The target is an ankyrin repeat protein.

Target sequence: MAPNPYLLAADDPQGLLALLVEDPSLAPRQDEHGYSLVHAAASYNHLALLRALVRDFKVPVDLRDEDGETALFVVETVDAARVLVEELGLDPKLQNEEGQTAREKIESEEDWPLVAEYLLSLEEGGPEPSSSSASNGAANGAVNGAEETGMELPPPPEGLR

Starting minibinder sequence: MSLYEKGLEKFGSEEGLFKEVKAEAAYFKLLVKKGSKEEIKKAEERMRIARELSEEIIKKMGDEELMKQLRRAARALRRHASLLEAKAAQ

Modelled complex:
């Protein structure tokens, strides 16, 4: 079976990179909902993949899904947000179809307050250089992103049965 | 009764359903990253229910902020359920 590149972006970013070397035309593709490999890399916090997609495979950093949302809307760590904005040049003020920036949406959802704080700092004149006090990135990586480290999975949510 | 209506009954409100849909999406995302074949197989019925529920939610109309948020959470749930199904098929 042909590998699913969106699964590879989430689960096996090195395997995706190998696939993209063989078939670069896959790199800029978006599915029927506008989801892209850039969104997947950002969502699953695969920063090296994220850089490679944009820099090496020349995928636009600002691809928009069906809601008008760029990958910045789906990050869960300050490190991913910083890579998108500061390294890859994504405009953090781009709005979704409802007129919200990523900061406004992430802030309203309250799941990732350190990401919202980082993005707000960009609106107020830019972040401090990471060398001075990148505590947001460390805290996000240590605290909010820690779910990936469990040897045992948490209990599932209740669901509908 | 639709899955959406069952969800409203079980979780008490659109806000309760929204929180559940977010939790389901996060759980499937975790299974894509770290789930064993056995854990993923045990989640197959949940994957089917999540896809149906997410499609029902995505079709809902309304411009209220909570409904917009619920539709977006449902799209995330659909995405992660699809990835988990692909992983289960490996």
């Amino acid at each position: 079976m042909a590998p699913n590149p969106y699964l590879l972006a989430a689960d096996d970013p090195q395997g995706l990179l190998a696939l993209l070397v063989e078939d670069p035309s896959l790199a800029p593709r978006q599915d029927e909902h506008g989801y892209s490999l850039v969104h997947a890399a950002a969502s699953y916090n695969h920063l090296a993949l994220l850089r490679a997609l944009v820099r090496d495979f020349k995928v636009p950093v600002d691809l928009r899904d069906e809601d008008g949302e760029t990958a910045l809307f789906v990050v869960e760590t300050v490190d991913a947000a910083r890579v998108l904005v500061e390294e890859l040049g994504l405009d953090p003020k781009l709005q979704n179809e409802e007129g919200q920036t990523a900061r406004e949406k992430i802030e309203s959802e309250e799941d990732w307050p350190l990401v919202a704080e980082y993005l707000l700092s960009l609106e107020e004149g830019g972040p401090e250089p990471s060398s001075s006090s990148a505590s947001n990135g460390a805290a996000n990586g240590a605290v909010n992103g820690a779910e990936e480290t469990g040897m045992e999975l948490p209990p599932p949510p209740e669901g509908l049965r | 009764m639709s899955l959406y209506e069952k969800g409203l009954e079980k979780f008490g409100s659109e806000e309760g359903l929204f929180k559940e849909v977010k939790a389901e999406a996060a759980y499937f995302k975790l299974l894509v990253k770290k789930g064993s074949k056995e854990e993923i197989k045990k989640a197959e019925e949940r994957m089917r229910i999540a896809r149906e529920l997410s499609e029902e939610i995505i079709k809902k109309m309304g411009d209220e902020e909570l409904m917009k948020q619920l539709r977006r959470a449902a799209r995330a749930l659909r995405r992660h359920a699809s990835l988990l199904e692909a992983k289960a098929a490996q």

All structures and effects on binding described here are computed estimates, untested by experiment.

## Trial 1: R75 and Q90

The binder mutations R75->D and Q90->W are predicted to reduce affinity, so the starting design remains the incumbent, the best design so far. R75, on helix 4, forms salt bridges with target E66 and D67. Aspartate loses them and puts a negative charge beside E66, which plausibly outweighs the new contact between the terminal W90 and target P3.

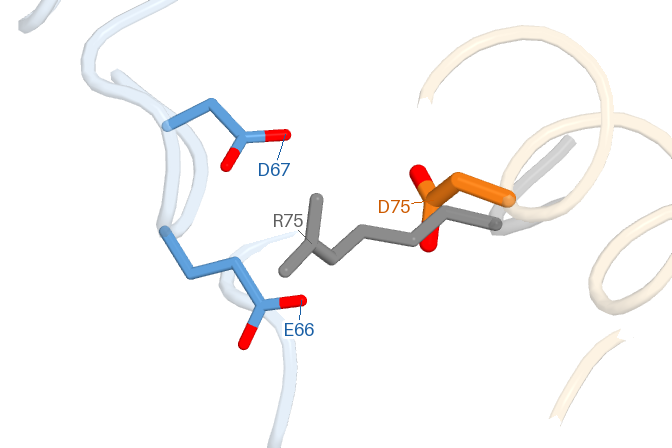
R75->D beside target E66 and D67, with the old side chain in gray, the new one in orange and target residues in blue. The close-ups each come from a single predicted structure, whose polar contacts are dashed; the description keeps to bonds found in a majority of the models.

## Trial 2: F11 and R79

With F11->I and R79->A on the binder, predicted affinity decreases relative to the incumbent. On helix 1, isoleucine gives up the packing of F11 against target E158, G159 and L160. On helix 4, alanine removes the salt bridge from R79 to target D31 and its contact with target Y35. Either loss could be responsible, and neither mutation is kept.

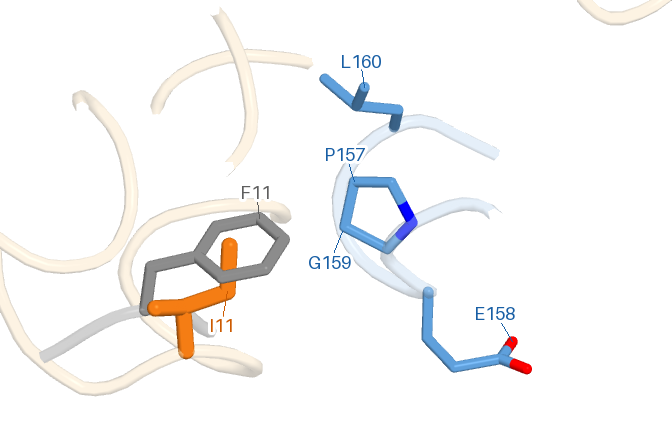
F11->I beside target P157, E158, G159 and L160.

## Trial 3: K29 and E39

Versus the incumbent, K29->L with E39->G is predicted to bind far worse and is dropped. K29, on helix 2, hydrogen-bonds to target S43, lies against Y44 and pairs with E76, while E39, on helix 3, touches target L153. The variant cannot be placed reliably on the target. Leucine's lack of charge and hydrogen-bonding groups is one possible cause, and glycine's tendency to loosen a helix is another.

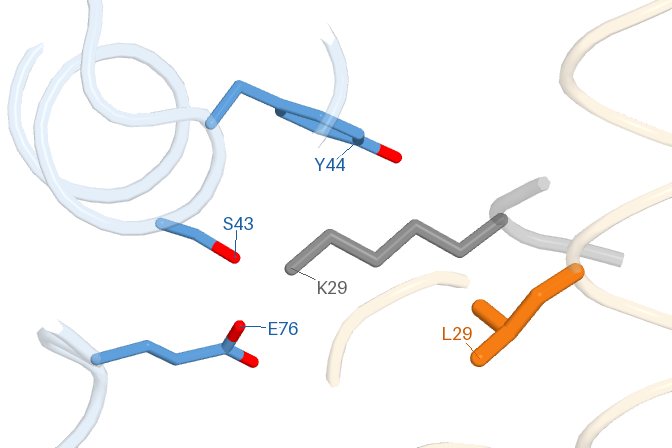
K29->L beside target S43, Y44 and E76.

## Trial 4: V32 and R79

With V32->A and R79->M, the design is expected to rank far below the incumbent as a binder, and it is discarded. No dependable complex emerges. Alanine offers less surface to target Y44, which V32 touches from helix 2, and methionine cannot reproduce the salt bridge from R79 to target D31. A second setback involving R79 suggests that its charge matters.

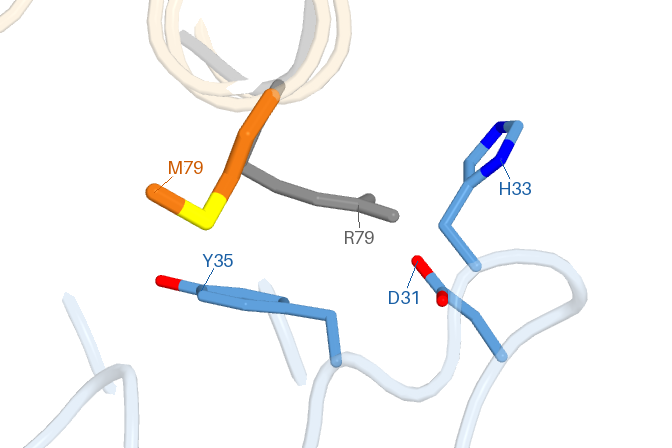
R79->M beside target D31, H33 and Y35.

## Trial 5: L30 and E39

Together, L30->F and E39->N greatly reduce predicted affinity, so the incumbent stays. L30, on helix 2, sits against target L153 and P154, and binder E39 also touches L153. An aromatic ring may be too bulky here, but the variant's binding geometry is uncertain and either mutation could be the cause.

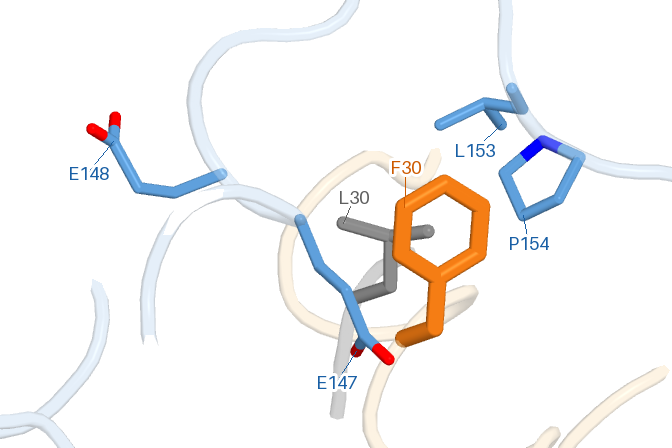
L30->F, with the variant laid onto the earlier design's pose, beside target E147, E148, L153 and P154.

## Trial 6: F11 and K29

With F11->N and K29->R on the binder, predicted affinity roughly matches that of the incumbent, which is retained. Arginine preserves the hydrogen bond to the target S43 backbone, the packing on Y44 and the salt bridge with E76, so either long, positive side chain seems to serve. N11 makes no lasting contact, suggesting that F11 is dispensable, although R29 or a new salt bridge from binder K68 to target E98 may compensate.

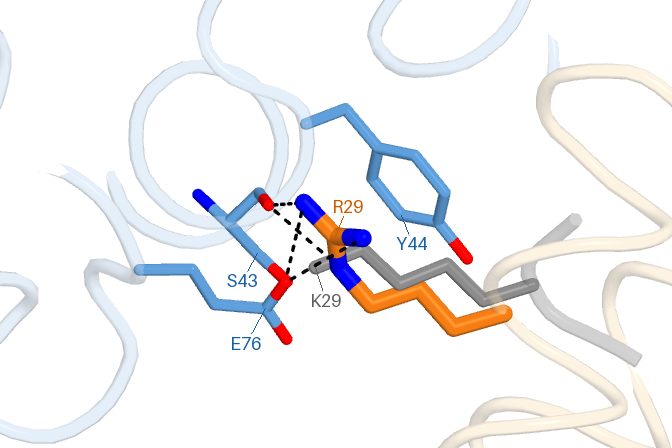
K29->R beside target S43, Y44 and E76.

## Trial 7: K29 and R46

Versus the incumbent, K29->L with R46->F is predicted to bind far worse and is rejected. The model finds no convincing bound arrangement. Phenylalanine cannot make the hydrogen bond that R46, on helix 3, donates to the target P157 backbone. Leucine again removes the charge facing target E76, which strengthens the suspicion against K29->L without isolating it.

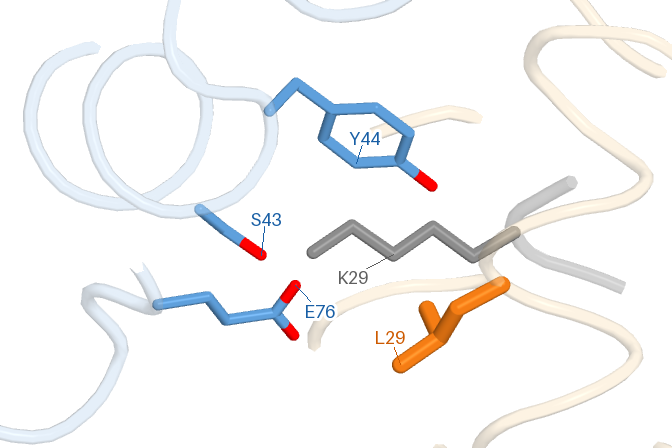
K29->L, with the variant laid onto the earlier design's pose, beside target S43, Y44 and E76.

## Trial 8: F11 and L83

With F11->Y and L83->A, the binder is predicted to rank below the incumbent, and neither mutation is kept. Y11 touches target G159 and hydrogen-bonds to its backbone but loses E158 and L160. L83, on helix 4, covers a hydrophobic patch of target Y6, L7 and Y44 that alanine scarcely reaches. Since trial 6 tolerates the loss of F11, the shortened residue 83 is the likelier cause.

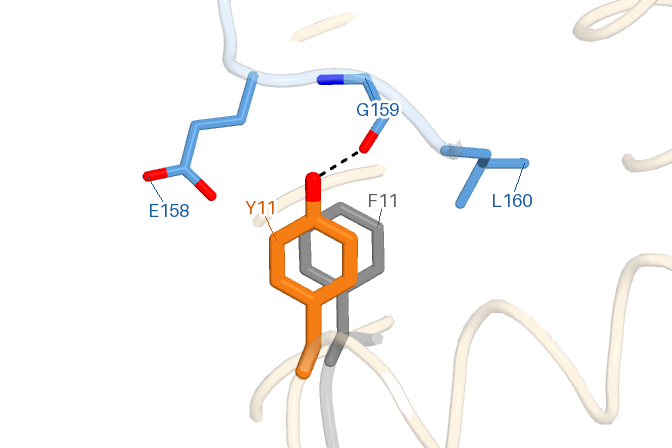
F11->Y beside target E158, G159 and L160.

## Trial 9: G7 and K33

Together, G7->A and K33->E greatly enhance predicted affinity, and this variant becomes the incumbent. The contacts do not explain the gain: residue 7, on helix 1, still only grazes target L160, and residue 33, on helix 2, still rests on target Y44. Some contacts even disappear, including that of binder V32 with Y44. Alanine may stabilize helix 1, or glutamate may ease repulsion among nearby binder lysines.

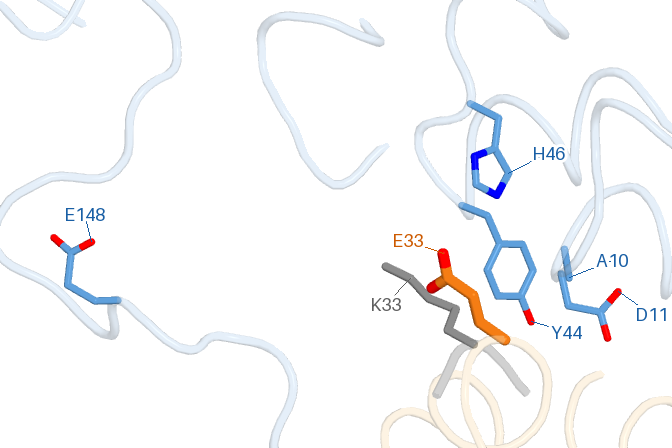
K33->E beside target A10, D11, Y44, H46 and E148.

## Trial 10: E20 and L53

With E20->D and L53->M on the binder, predicted affinity falls far below that of the new incumbent, which stays. Residue 20, on helix 2, keeps its hydrogen bond to the target G159 backbone, and residue 53, on helix 3, still touches target L160. Elsewhere, binder F11 loses L160 and binder K22 loses a hydrogen bond to the target E109 backbone. These conservative mutations may shift the fit, though the contacts hardly account for so large a drop.

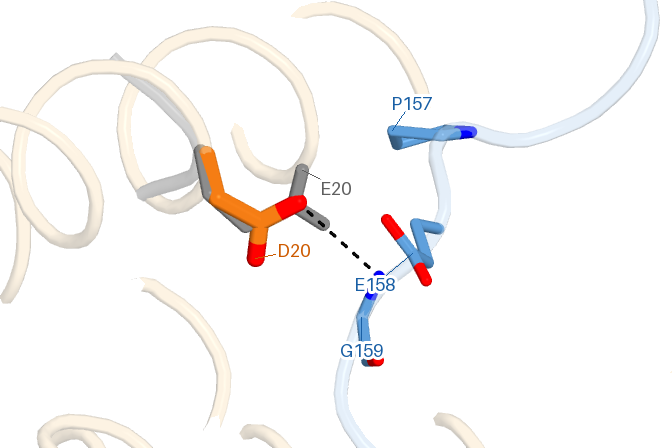
E20->D beside target P157, E158 and G159.

## Trial 11: E20 and E33

Versus the incumbent, E20->R with E33->D is predicted to bind about equally well and is not adopted. R20 trades the hydrogen bond to target G159 for packing against target E158, which also gains a salt bridge from binder K10. D33 stays on target Y44, so either acidic residue appears acceptable there.

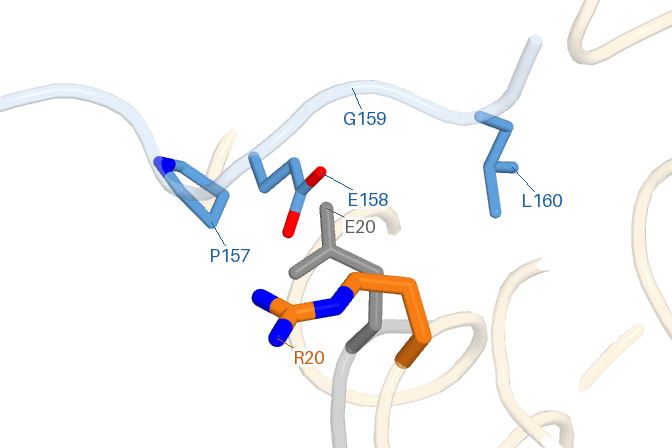
E20->R beside target P157, E158, G159 and L160.

## Trial 12: E24 and K87

With E24->K and K87->F, the design is expected to rank far below the incumbent as a binder, and it is set aside. On helix 2, lysine loses the contact E24 makes with target P157, and binder R46 loses its hydrogen bond to that proline's backbone. On helix 4, F87 still touches target L7 but cannot form the salt bridge with D11. Either site could account for the drop.

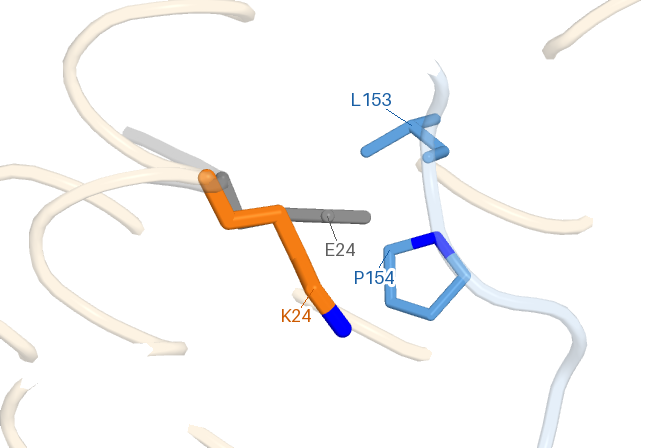
E24->K, with the old binder laid onto the new pose, beside target L153 and P154.

## Trial 13: E33 and Q69

The pair E33->K and Q69->N reduces predicted affinity and is not kept. The restored lysine lies against target Y44 just as glutamate does. On helix 4, the shorter asparagine loses the hydrogen bond that Q69 makes to the target S108 backbone in the incumbent. The result fits a preference for an acid at position 33, but the lost bond could also explain it.

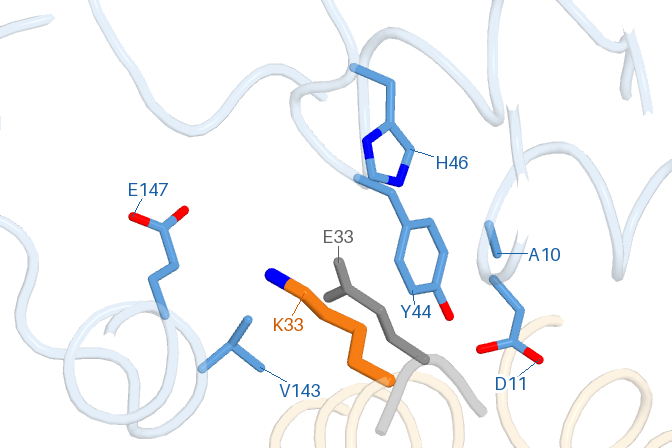
E33->K beside target A10, D11, Y44, H46, V143 and E147.

## Trial 14: E33 and Q69 again

With E33->M and Q69->E on the binder, predicted affinity decreases relative to the incumbent, which stands. Methionine maintains contact with target Y44, while E69, lacking glutamine's amide donor, loses the bond to target S108. As in trial 13, the acid at 33 and the hydrogen bond at 69 vanish together, so their effects cannot be separated.

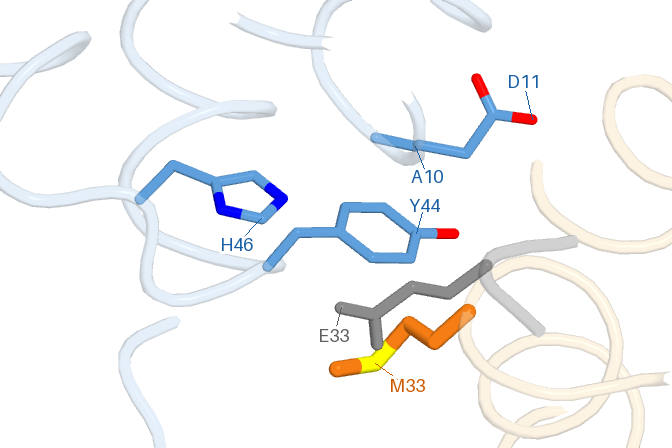
E33->M beside target A10, D11, Y44 and H46.

## Trial 15: V32 and H80

Versus the incumbent, V32->A with H80->F is predicted to bind better, and both mutations are carried forward. On helix 4, F80 gives up histidine's hydrogen bond to target Y44 and only brushes Y35, S43 and Y44. A32, like the valine before it, makes marginal contact. The gain may be indirect, as the backbone of binder K29 now hydrogen-bonds to target Y44 and binder R79 pairs with target D65. The tolerance of V32->A here also points to R79->M as the problem in trial 4.

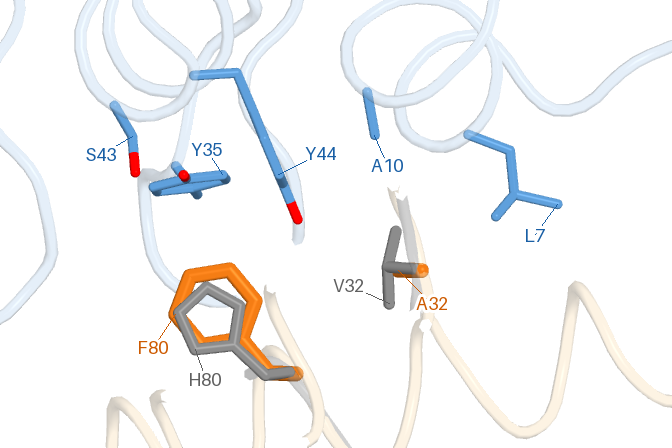
V32->A and H80->F beside target L7, A10, Y35, S43 and Y44.

## Trial 16: R46 and R78

With R46->W and R78->I, the binder is predicted to rank alongside the incumbent and does not replace it. Tryptophan exchanges a hydrogen bond for packing on target P156 and P157, a pairing that suits aromatic rings. On helix 4, isoleucine loses the hydrogen bond from R78 to target H33 and its salt bridge with target E66. A gain may offset a loss, or both effects may be small.

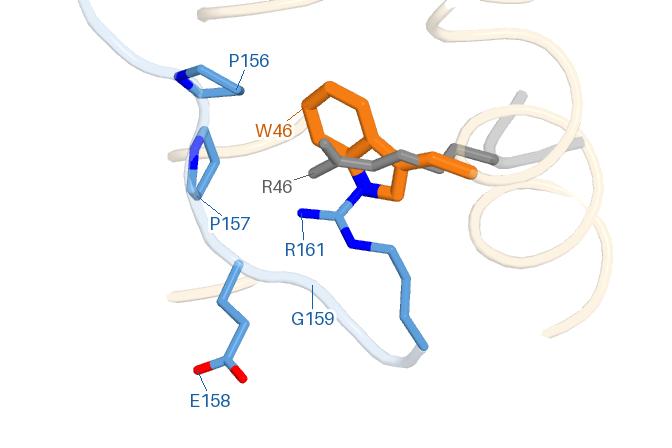
R46->W beside target P156, P157, E158, G159 and R161.

## Trial 17: K10 and A32

Together, K10->R and A32->R greatly reduce predicted affinity, and both are dropped. In the incumbent, K10, on helix 1, hydrogen-bonds to the target G159 backbone, and A32 lies near target A10, D11 and Y44. Arginine may crowd position 32, but without a trustworthy model of the complex this remains a guess.

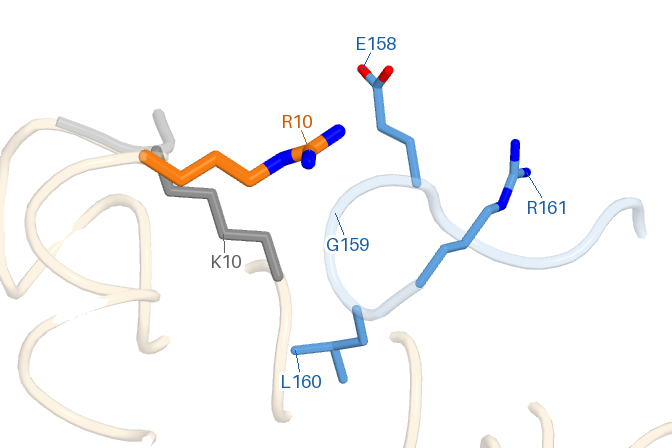
K10->R beside target E158, G159, L160 and R161.

## What the target wants

The best design is that of trial 15. It carries G7->A, V32->A, K33->E and H80->F and is predicted to bind far better than the starting design.

Final sequence: MSLYEKALEKFGSEEGLFKEVKAEAAYFKLLAEKGSKEEIKKAEERMRIARELSEEIIKKMGDEELMKQLRRAARALRRFASLLEAKAAQ

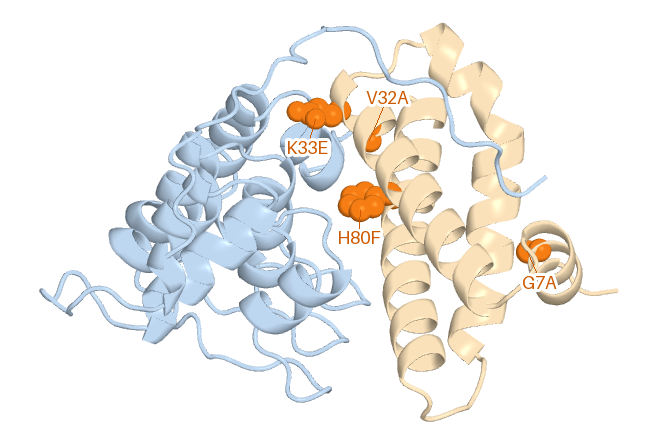
The final complex, with the target in pale blue, the binder in pale orange and the side chains that differ from the start as orange spheres.

The predictions favor positive binder residues facing the target's acidic groups. The best-supported cases are lysine or arginine at 29, reaching target S43, Y44 and E76, and arginine at 79, near target D31 or D65. Binder R75 and K87 appear to serve similarly against target D67 and D11.

The favored designs also keep L83 against target Y6 and L7, and L30 against target L153 and P154, while binder E24, Y27 and L53 line the target stretch from P156 to L160. Around target Y44, the predictions prefer a small residue at 32 combined with phenylalanine at 80, and an acid at 33, which arrives together with alanine at 7. Binder positions 11, 46 and 78 seem more tolerant.

The changes to avoid are stripping or reversing the positive charges at 29, 75, 79 and 87, shrinking L83, enlarging residue 30 or 32, and possibly disturbing E24, E39 or Q69. Even the mild pair E20->D and L53->M is strongly disfavored. Because every trial changes two residues, each single-position preference remains an inference.